# Mutating a minibinder against a WYL domain protein

The binder covers a mixed surface on a WYL domain-containing protein from Enterobacteriaceae: a strand available for backbone pairing, a neighboring hydrophobic patch, and a rim of polar and charged residues.

Target sequence: MSAIEQKGQVKVTYASMENPEGISRTLSPTVIITVNGRQHVRAYDWGSSAFKDFVLSRFLDLPELIVPAPAPPRKDTAWEVIIPVRFIANPTLNKAQQEVIKRDYLLEPSEFNIRAPMIFYLCPENNLPKTDDEYAQATDASSHGPFIYPVLAVHAQTGEPIHKYRHAGER

Starting binder, 76 residues: MLVLPMTDDDPDREILIFPGPDGRLRPFVIDYVGPRGLPPEVRRANRRRFRREFRRLSPEKRREVRRLLRRLRRRR

In silico complex, binder last:
Amino acid sequence: MSAIEQKGQVKVTYASMENPEGISRTLSPTVIITVNGRQHVRAYDWGSSAFKDFVLSRFLDLPELIVPAPAPPRKDTAWEVIIPVRFIANPTLNKAQQEVIKRDYLLEPSEFNIRAPMIFYLCPENNLPKTDDEYAQATDASSHGPFIYPVLAVHAQTGEPIHKYRHAGER
Amino acid sequence: MLVLPMTDDDPDREILIFPGPDGRLRPFVIDYVGPRGLPPEVRRANRRRFRREFRRLSPEKRREVRRLLRRLRRRR
């Protein structure tokens, strides 16, 4: 943790479901994100030339500081994209059901701004559809989906499902 | 939407607090790694926004926000 909080490039061994024994990665950390007590590191990954989020508990060894490491070679443009979000009662539910949901979830007011990459955390933490398939299920009146997803999140100005914006600003 | 100023002169932290689908407040804590925190003018704007949104909350929610912020400060 403290080595990651230092300014610079670090070398770590990172475990994933595809590589559970871990793969060496060279990272330039920029942000530490804590959601529901779980910590994530957003960093420029030199191996893939992209900003990615890493689960801190999946670092298998103490990060080795590669000092003094350069800043990432480019800006994290996705981090600077701000998305206005509105939580709504699922409109596929009938009006009486929507009113129950509005009361249960305190949906007025329910607008806020979030950085685009944070949508990745927003959706699972709030039981929101994360993919086009989940959204299709949520809006299929002939299915149980509207009861699985009684709250949806949309872009406050366009009305589009919020999950479609989680990659906004990526290069 | 609550964008809170940094706690105790820590310019490198953003906190976003919102009610989740169960009505409980959920903090997203963003700690920047690197030479800067947010510029002073951004921190001032965030404090104004927080005050505006906080005043719109019920007394119960205000107490929950205060309790949560106290807990987060103790970790710093």

Initially, the binder's third strand and the loop after it pair with target Thr30, Ile32 and Thr34, while binder Phe18, Phe28 and Ile30 cover the patch. All structures and binding outcomes here are computed predictions, with no measurements behind them.

## E14K, G20E, P21K, I30T

This variant is predicted to be severely damaging and yields no reliable bound arrangement. E14K puts a positive charge where the binder had a salt bridge to target Arg115, and I30T brings a hydroxyl to target Trp79 and Met118. Either could contribute, as could the new charges near target Asn126.

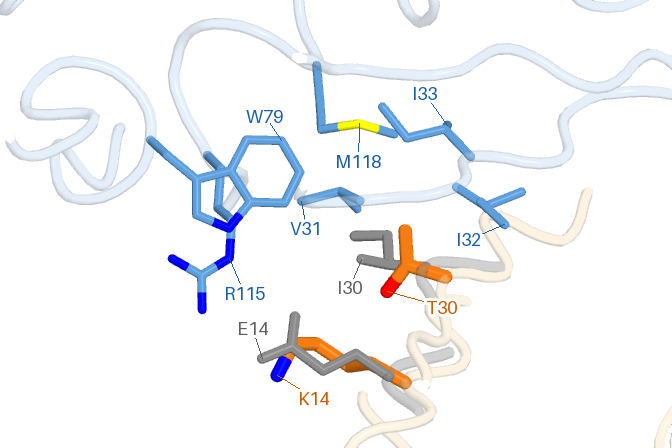
I30T and E14K on the earlier pose near target Trp79, Arg115 and Met118, with old side chains gray, new ones orange and target residues blue. The close-ups each come from a single predicted structure, whose polar contacts are dashed; only those that persist from model to model count as bonds in the text.

## F18N, P19G, P21S, D22N

Together these mutations are computed to be unfavorable. In the binder's second strand, Phe18 lies against target Phe87, Leu122 and Asn126, whereas asparagine only grazes target Tyr105 and Asn126. The binder shifts and loses its salt bridge, possibly for want of that aromatic anchor.

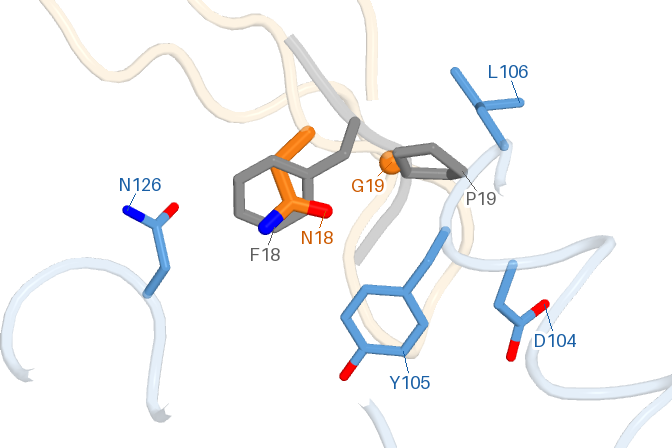
F18N and P19G near target Tyr105 and Asn126, with the old binder overlaid on the new pose.

## I30F

I30F alone is predicted to be highly damaging, leaving the binder's placement uncertain. Isoleucine fits against target Trp79 and Met118, where a phenyl ring may be too bulky.

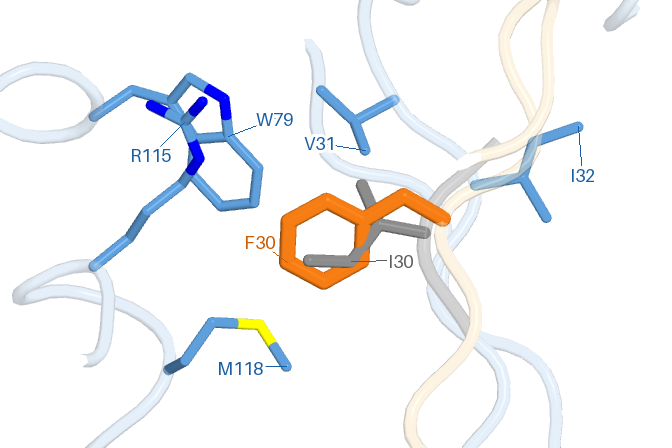
I30F on the earlier pose, beside target Trp79 and Met118.

## Y32I

The computed effect of Y32I is unfavorable, and no dependable complex emerges. The binder's tyrosine contacts target Val31 and Trp79 and hydrogen-bonds to Arg115. Isoleucine lacks the hydroxyl and branches close to the backbone, so it may fit this site poorly.

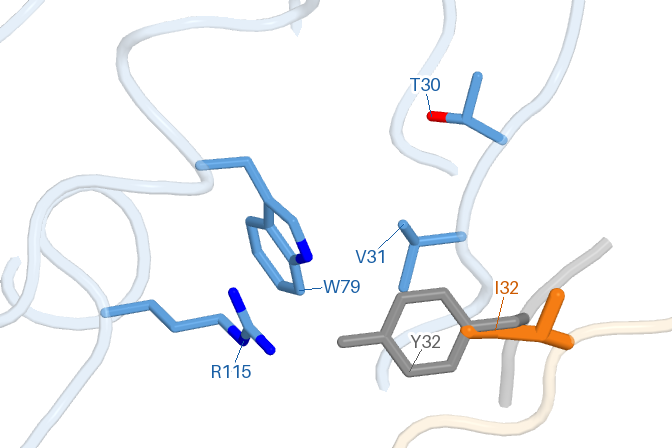
Y32I on the earlier pose, beside target Val31, Trp79 and Arg115.

## P27Y

P27Y is predicted to be strongly advantageous and becomes the running best. The third-strand proline only brushes target Thr34 to Asn36, and tyrosine makes no lasting contact. However, the binder shifts: its Val33 reaches target Pro29, and its Gly34 forms a backbone hydrogen bond with target Thr30. Replacing proline restores a backbone NH and may let the strand pair more easily.

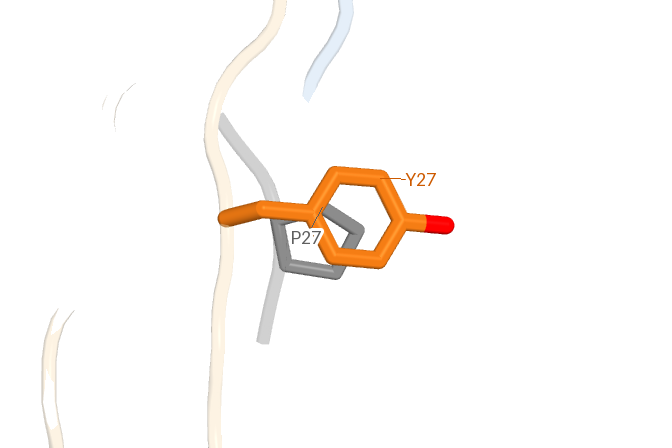
P27Y, with no target residue near enough to draw.

## P19N, D22Y, V42E, R76S

Against the new running best, this set is computed to be unfavorable. Binder positions 19 and 22 still meet target Leu107 and Tyr105, position 42 loses a faint contact with target Arg115, and position 76 stays unengaged. Binder Gly34 loses its backbone bond, which may account for some of the cost.

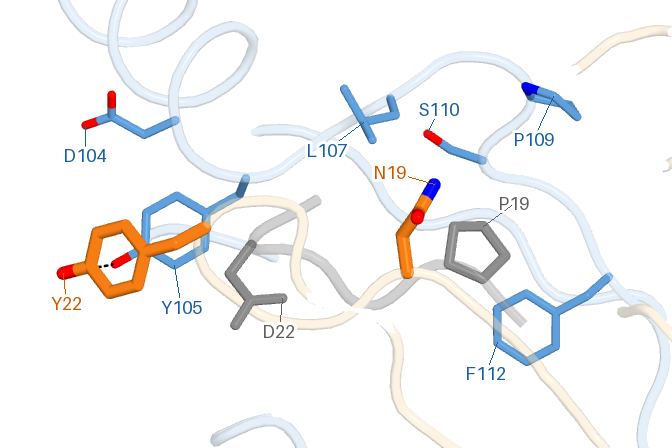
P19N and D22Y near target Tyr105 and Leu107.

## M1S

Shortening the first side chain with M1S is predicted to be damaging. Both residues touch target Phe112, so the contacts offer little explanation, though serine presumably buries less nonpolar surface.

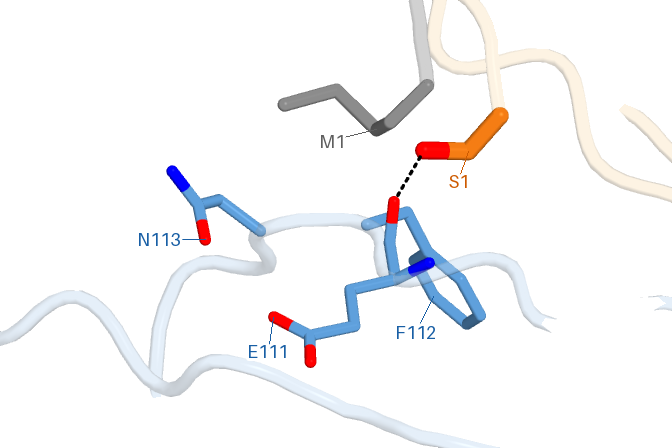
M1S beside target Phe112.

## V33F

On its own, V33F is computed to be very unfavorable. The larger loop residue reaches target Ile4, Glu5 and Lys7, but binder positions 33 and 34 lose their backbone bonds to target Thr30. In this setting, the ring seems to gain contact at the expense of pairing.

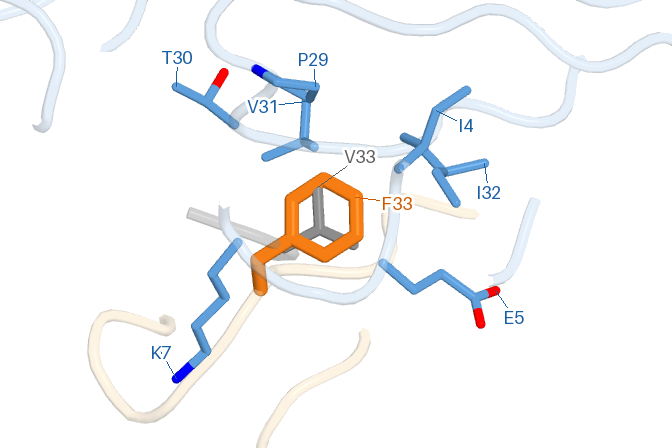
V33F among target Ile4, Glu5, Lys7 and Thr30.

## Y32L, V33F, R36P, R49Q

This combination is predicted to be highly advantageous, and all four mutations join P27Y in the running best. In a shifted pose, binder Leu32 retains contact with target Val31 and Trp79, despite giving up tyrosine's hydrogen bonds, and binder Phe33 keeps the backbone bond to target Thr30.

Previously idle positions also engage. Binder Pro36 rests on target Glu80 and bonds through its backbone to Arg115, while Gln49 in the binder's helix bonds to the backbone of target Glu111. The accompanying changes may help accommodate Phe33, but no single mutation can take the credit.

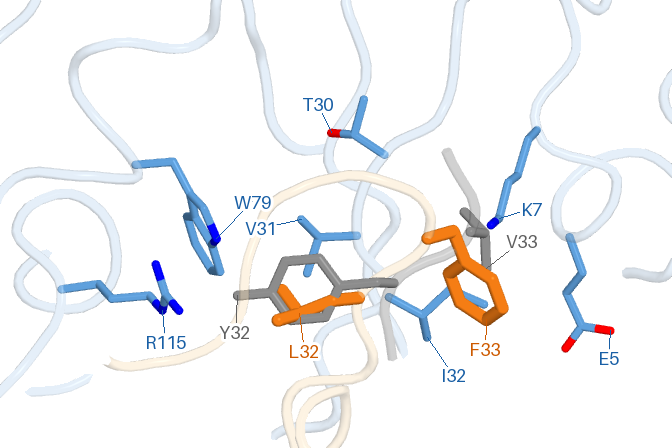
V33F and Y32L near target Thr30, Val31 and Trp79.

## I30V

I30V is predicted to be tolerated, with no clear gain, so isoleucine stays. Valine preserves the contacts with target Trp79 and Met118, suggesting that a slightly smaller aliphatic group suffices.

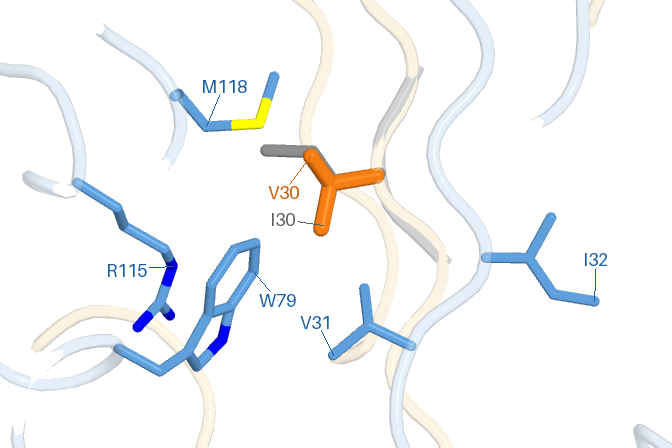
I30V beside target Trp79 and Met118.

## E53Q

The computed effect of E53Q is neutral, and it is not kept. In the binder's helix, glutamine turns a glancing contact with target Pro109 into a hydrogen bond to its backbone. That bond may merely replace one to water.

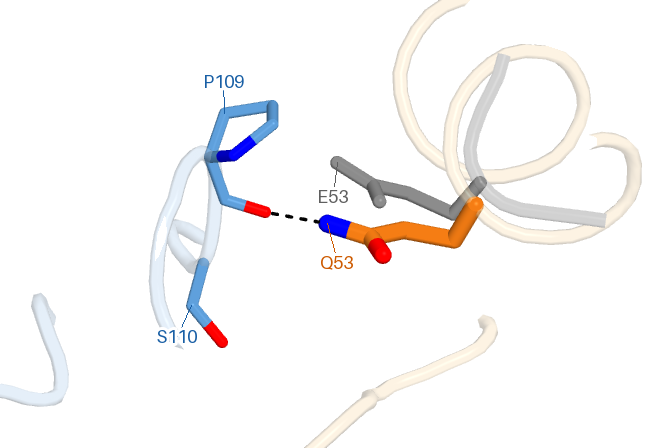
E53Q near target Pro109 and Ser110.

## V3A, F18R, D31K, G34K

These mutations are predicted to be severely damaging, with no trustworthy pose. Binder Val3 and Phe18 had together covered target Phe87, Phe112 and Leu122. Shrinking one and charging the other probably suits this oily patch badly, although the lysines in and after the paired strand may also matter.

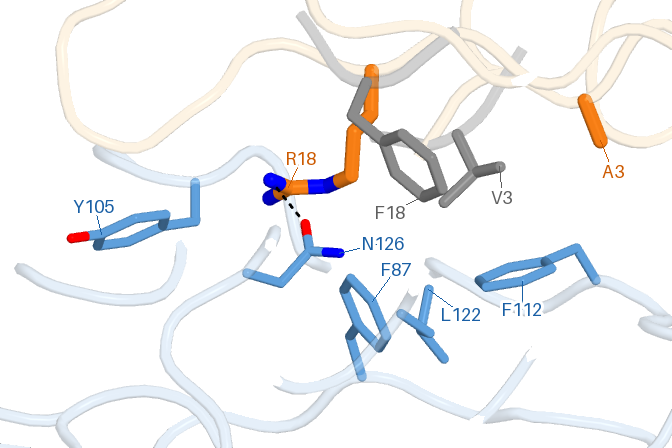
F18R and V3A near target Phe87, Phe112 and Leu122.

## V29Y

Predicted to be tolerated, V29Y leaves the running best unchanged. Valine's side-chain contact with target Thr34 disappears, but the backbone bond persists and binder Arg75 now reaches that threonine. The backbone appears to matter most at this position.

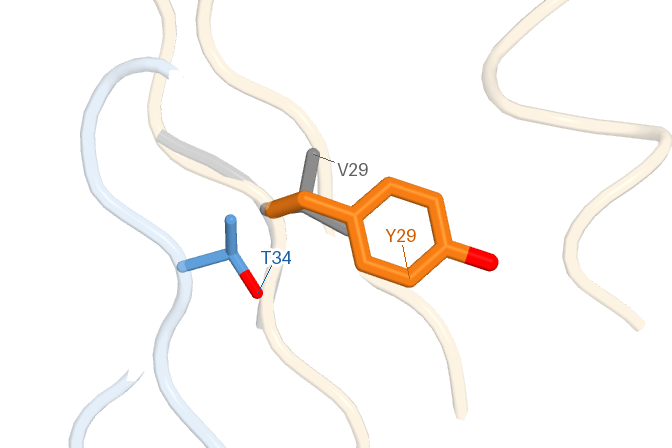
V29Y beside target Thr34.

## R26S, V29T, L38P, S58P

This variant is computed to be strongly unfavorable. Serine loses the hydrogen bonds from binder Arg26 to target Asn126 and the Glu125 backbone. Near the new Pro38, binder Pro35 leaves target Thr30 and Trp79. A hydrogen bond from binder Thr29 to target Thr34 and contact between binder Pro58 and target Leu106 apparently do not compensate.

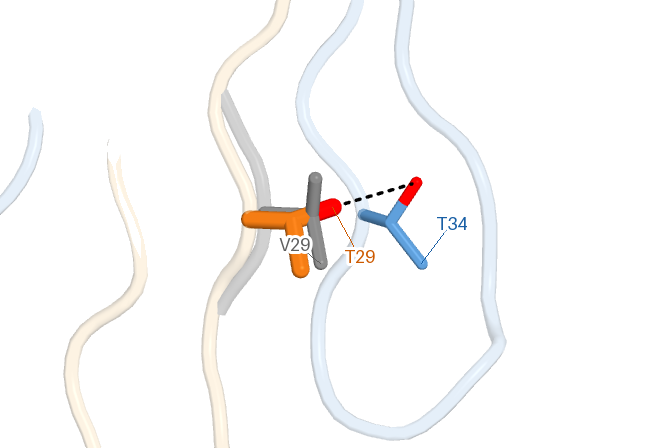
V29T next to target Thr34.

## D31N, G37S, L38V, R56F

The prediction for this group is very damaging. Binder Asn31 maintains backbone pairing with target Ile32, while positions 37 and 38 lose only marginal contacts. A likelier cause is R56F in the helix: phenylalanine cannot replace arginine's hydrogen bonds to the target backbone at Leu106, Glu108 and Pro109.

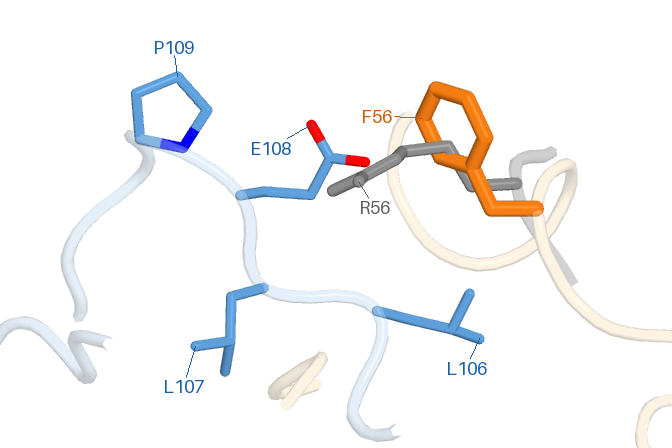
R56F beside target Leu106 to Pro109.

## L2F, E14F, R26K, P35V

Collectively, these changes are computed to be highly unfavorable. The binder moves, its Phe14 meeting target Phe112 and Ile114 and its Val35 meeting target Val31 and Trp79. Meanwhile, it loses the salt bridge, the Arg26 hydrogen bonds and the backbone bond from Leu2 to target Tyr105. Nonpolar contact seems a poor substitute for these directional links.

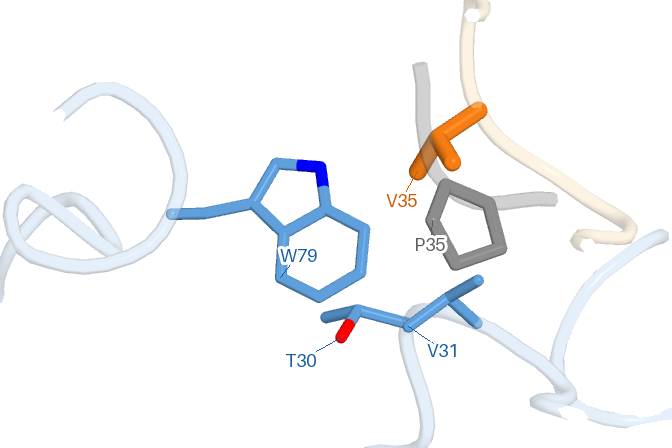
P35V near target Thr30, Val31 and Trp79, with the old binder overlaid on the new pose.

## E14Y

Even alone, E14Y is predicted to be greatly damaging. Tyrosine gives up the salt bridge to target Arg115 and finds no stable partner, and the binder's N-terminal contacts rearrange as the pose shifts. This supports a role for the charge pair in positioning the binder.

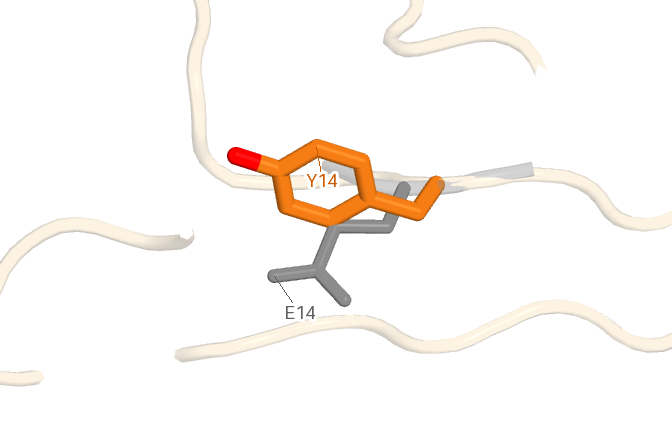
E14Y with the old binder overlaid on the new pose and no target residue in drawing range.

## P21S, I30Q, L32N, L38V

The computed result for these mutations is strongly unfavorable. Binder Gln30 still touches target Trp79 and Met118, and binder Asn32 trades nonpolar contact for a hydrogen bond to that tryptophan. Burying amides here probably carries a desolvation cost. Binder position 21 also lets go of target Asp104 and Tyr105.

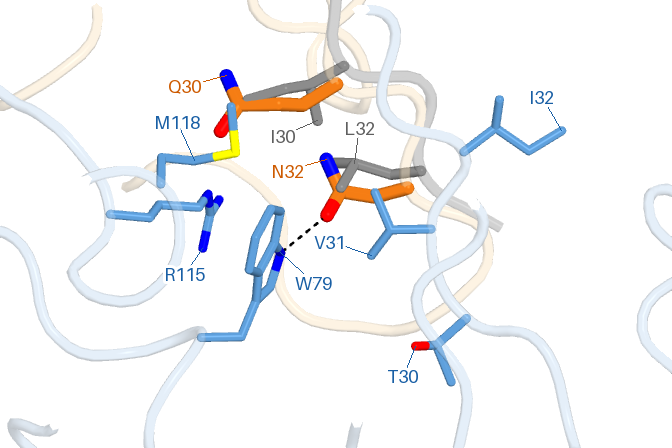
I30Q and L32N near target Val31, Trp79 and Met118.

## The design with P27Y, Y32L, V33F, R36P and R49Q

The overall best carries these five mutations and is predicted to bind far better than the start. In its confidently modelled interface, binder Tyr27 now extends the backbone pairing to target Asn36.

Final sequence: MLVLPMTDDDPDREILIFPGPDGRLRYFVIDLFGPPGLPPEVRRANRRQFRREFRRLSPEKRREVRRLLRRLRRRR

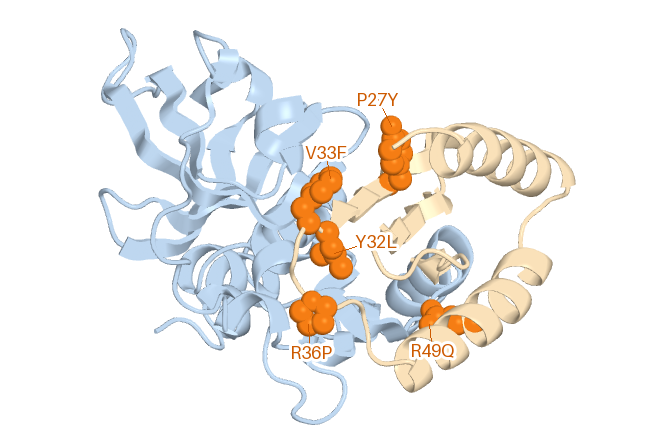
The final complex, with the target pale blue, the binder pale orange and the mutated side chains as orange spheres.

## What this target wants from a binder

The predictions favor a strand that pairs through binder positions 27, 29, 31 and 33 with target Asn36, Thr34, Ile32 and Thr30, with tyrosine preferred over proline at 27. Target Trp79 and Met118 suit isoleucine or valine at binder position 30, while binder Phe18 and Phe28 cover the adjoining hydrophobic surface. Binder Leu32 and Phe33 are favored in combination with Pro36 and Gln49, although V33F alone is not.

Around the rim, the models favor an acidic residue at binder position 14 facing target Arg115, and methionine over serine at position 1. Long hydrogen-bond donors at binder positions 26 and 56 also look useful, though that evidence comes only from combined mutations. The predictions argue against a bulky ring at position 30, polar groups on the hydrophobic patch, and extra side-chain contact that costs backbone pairing or the salt bridge.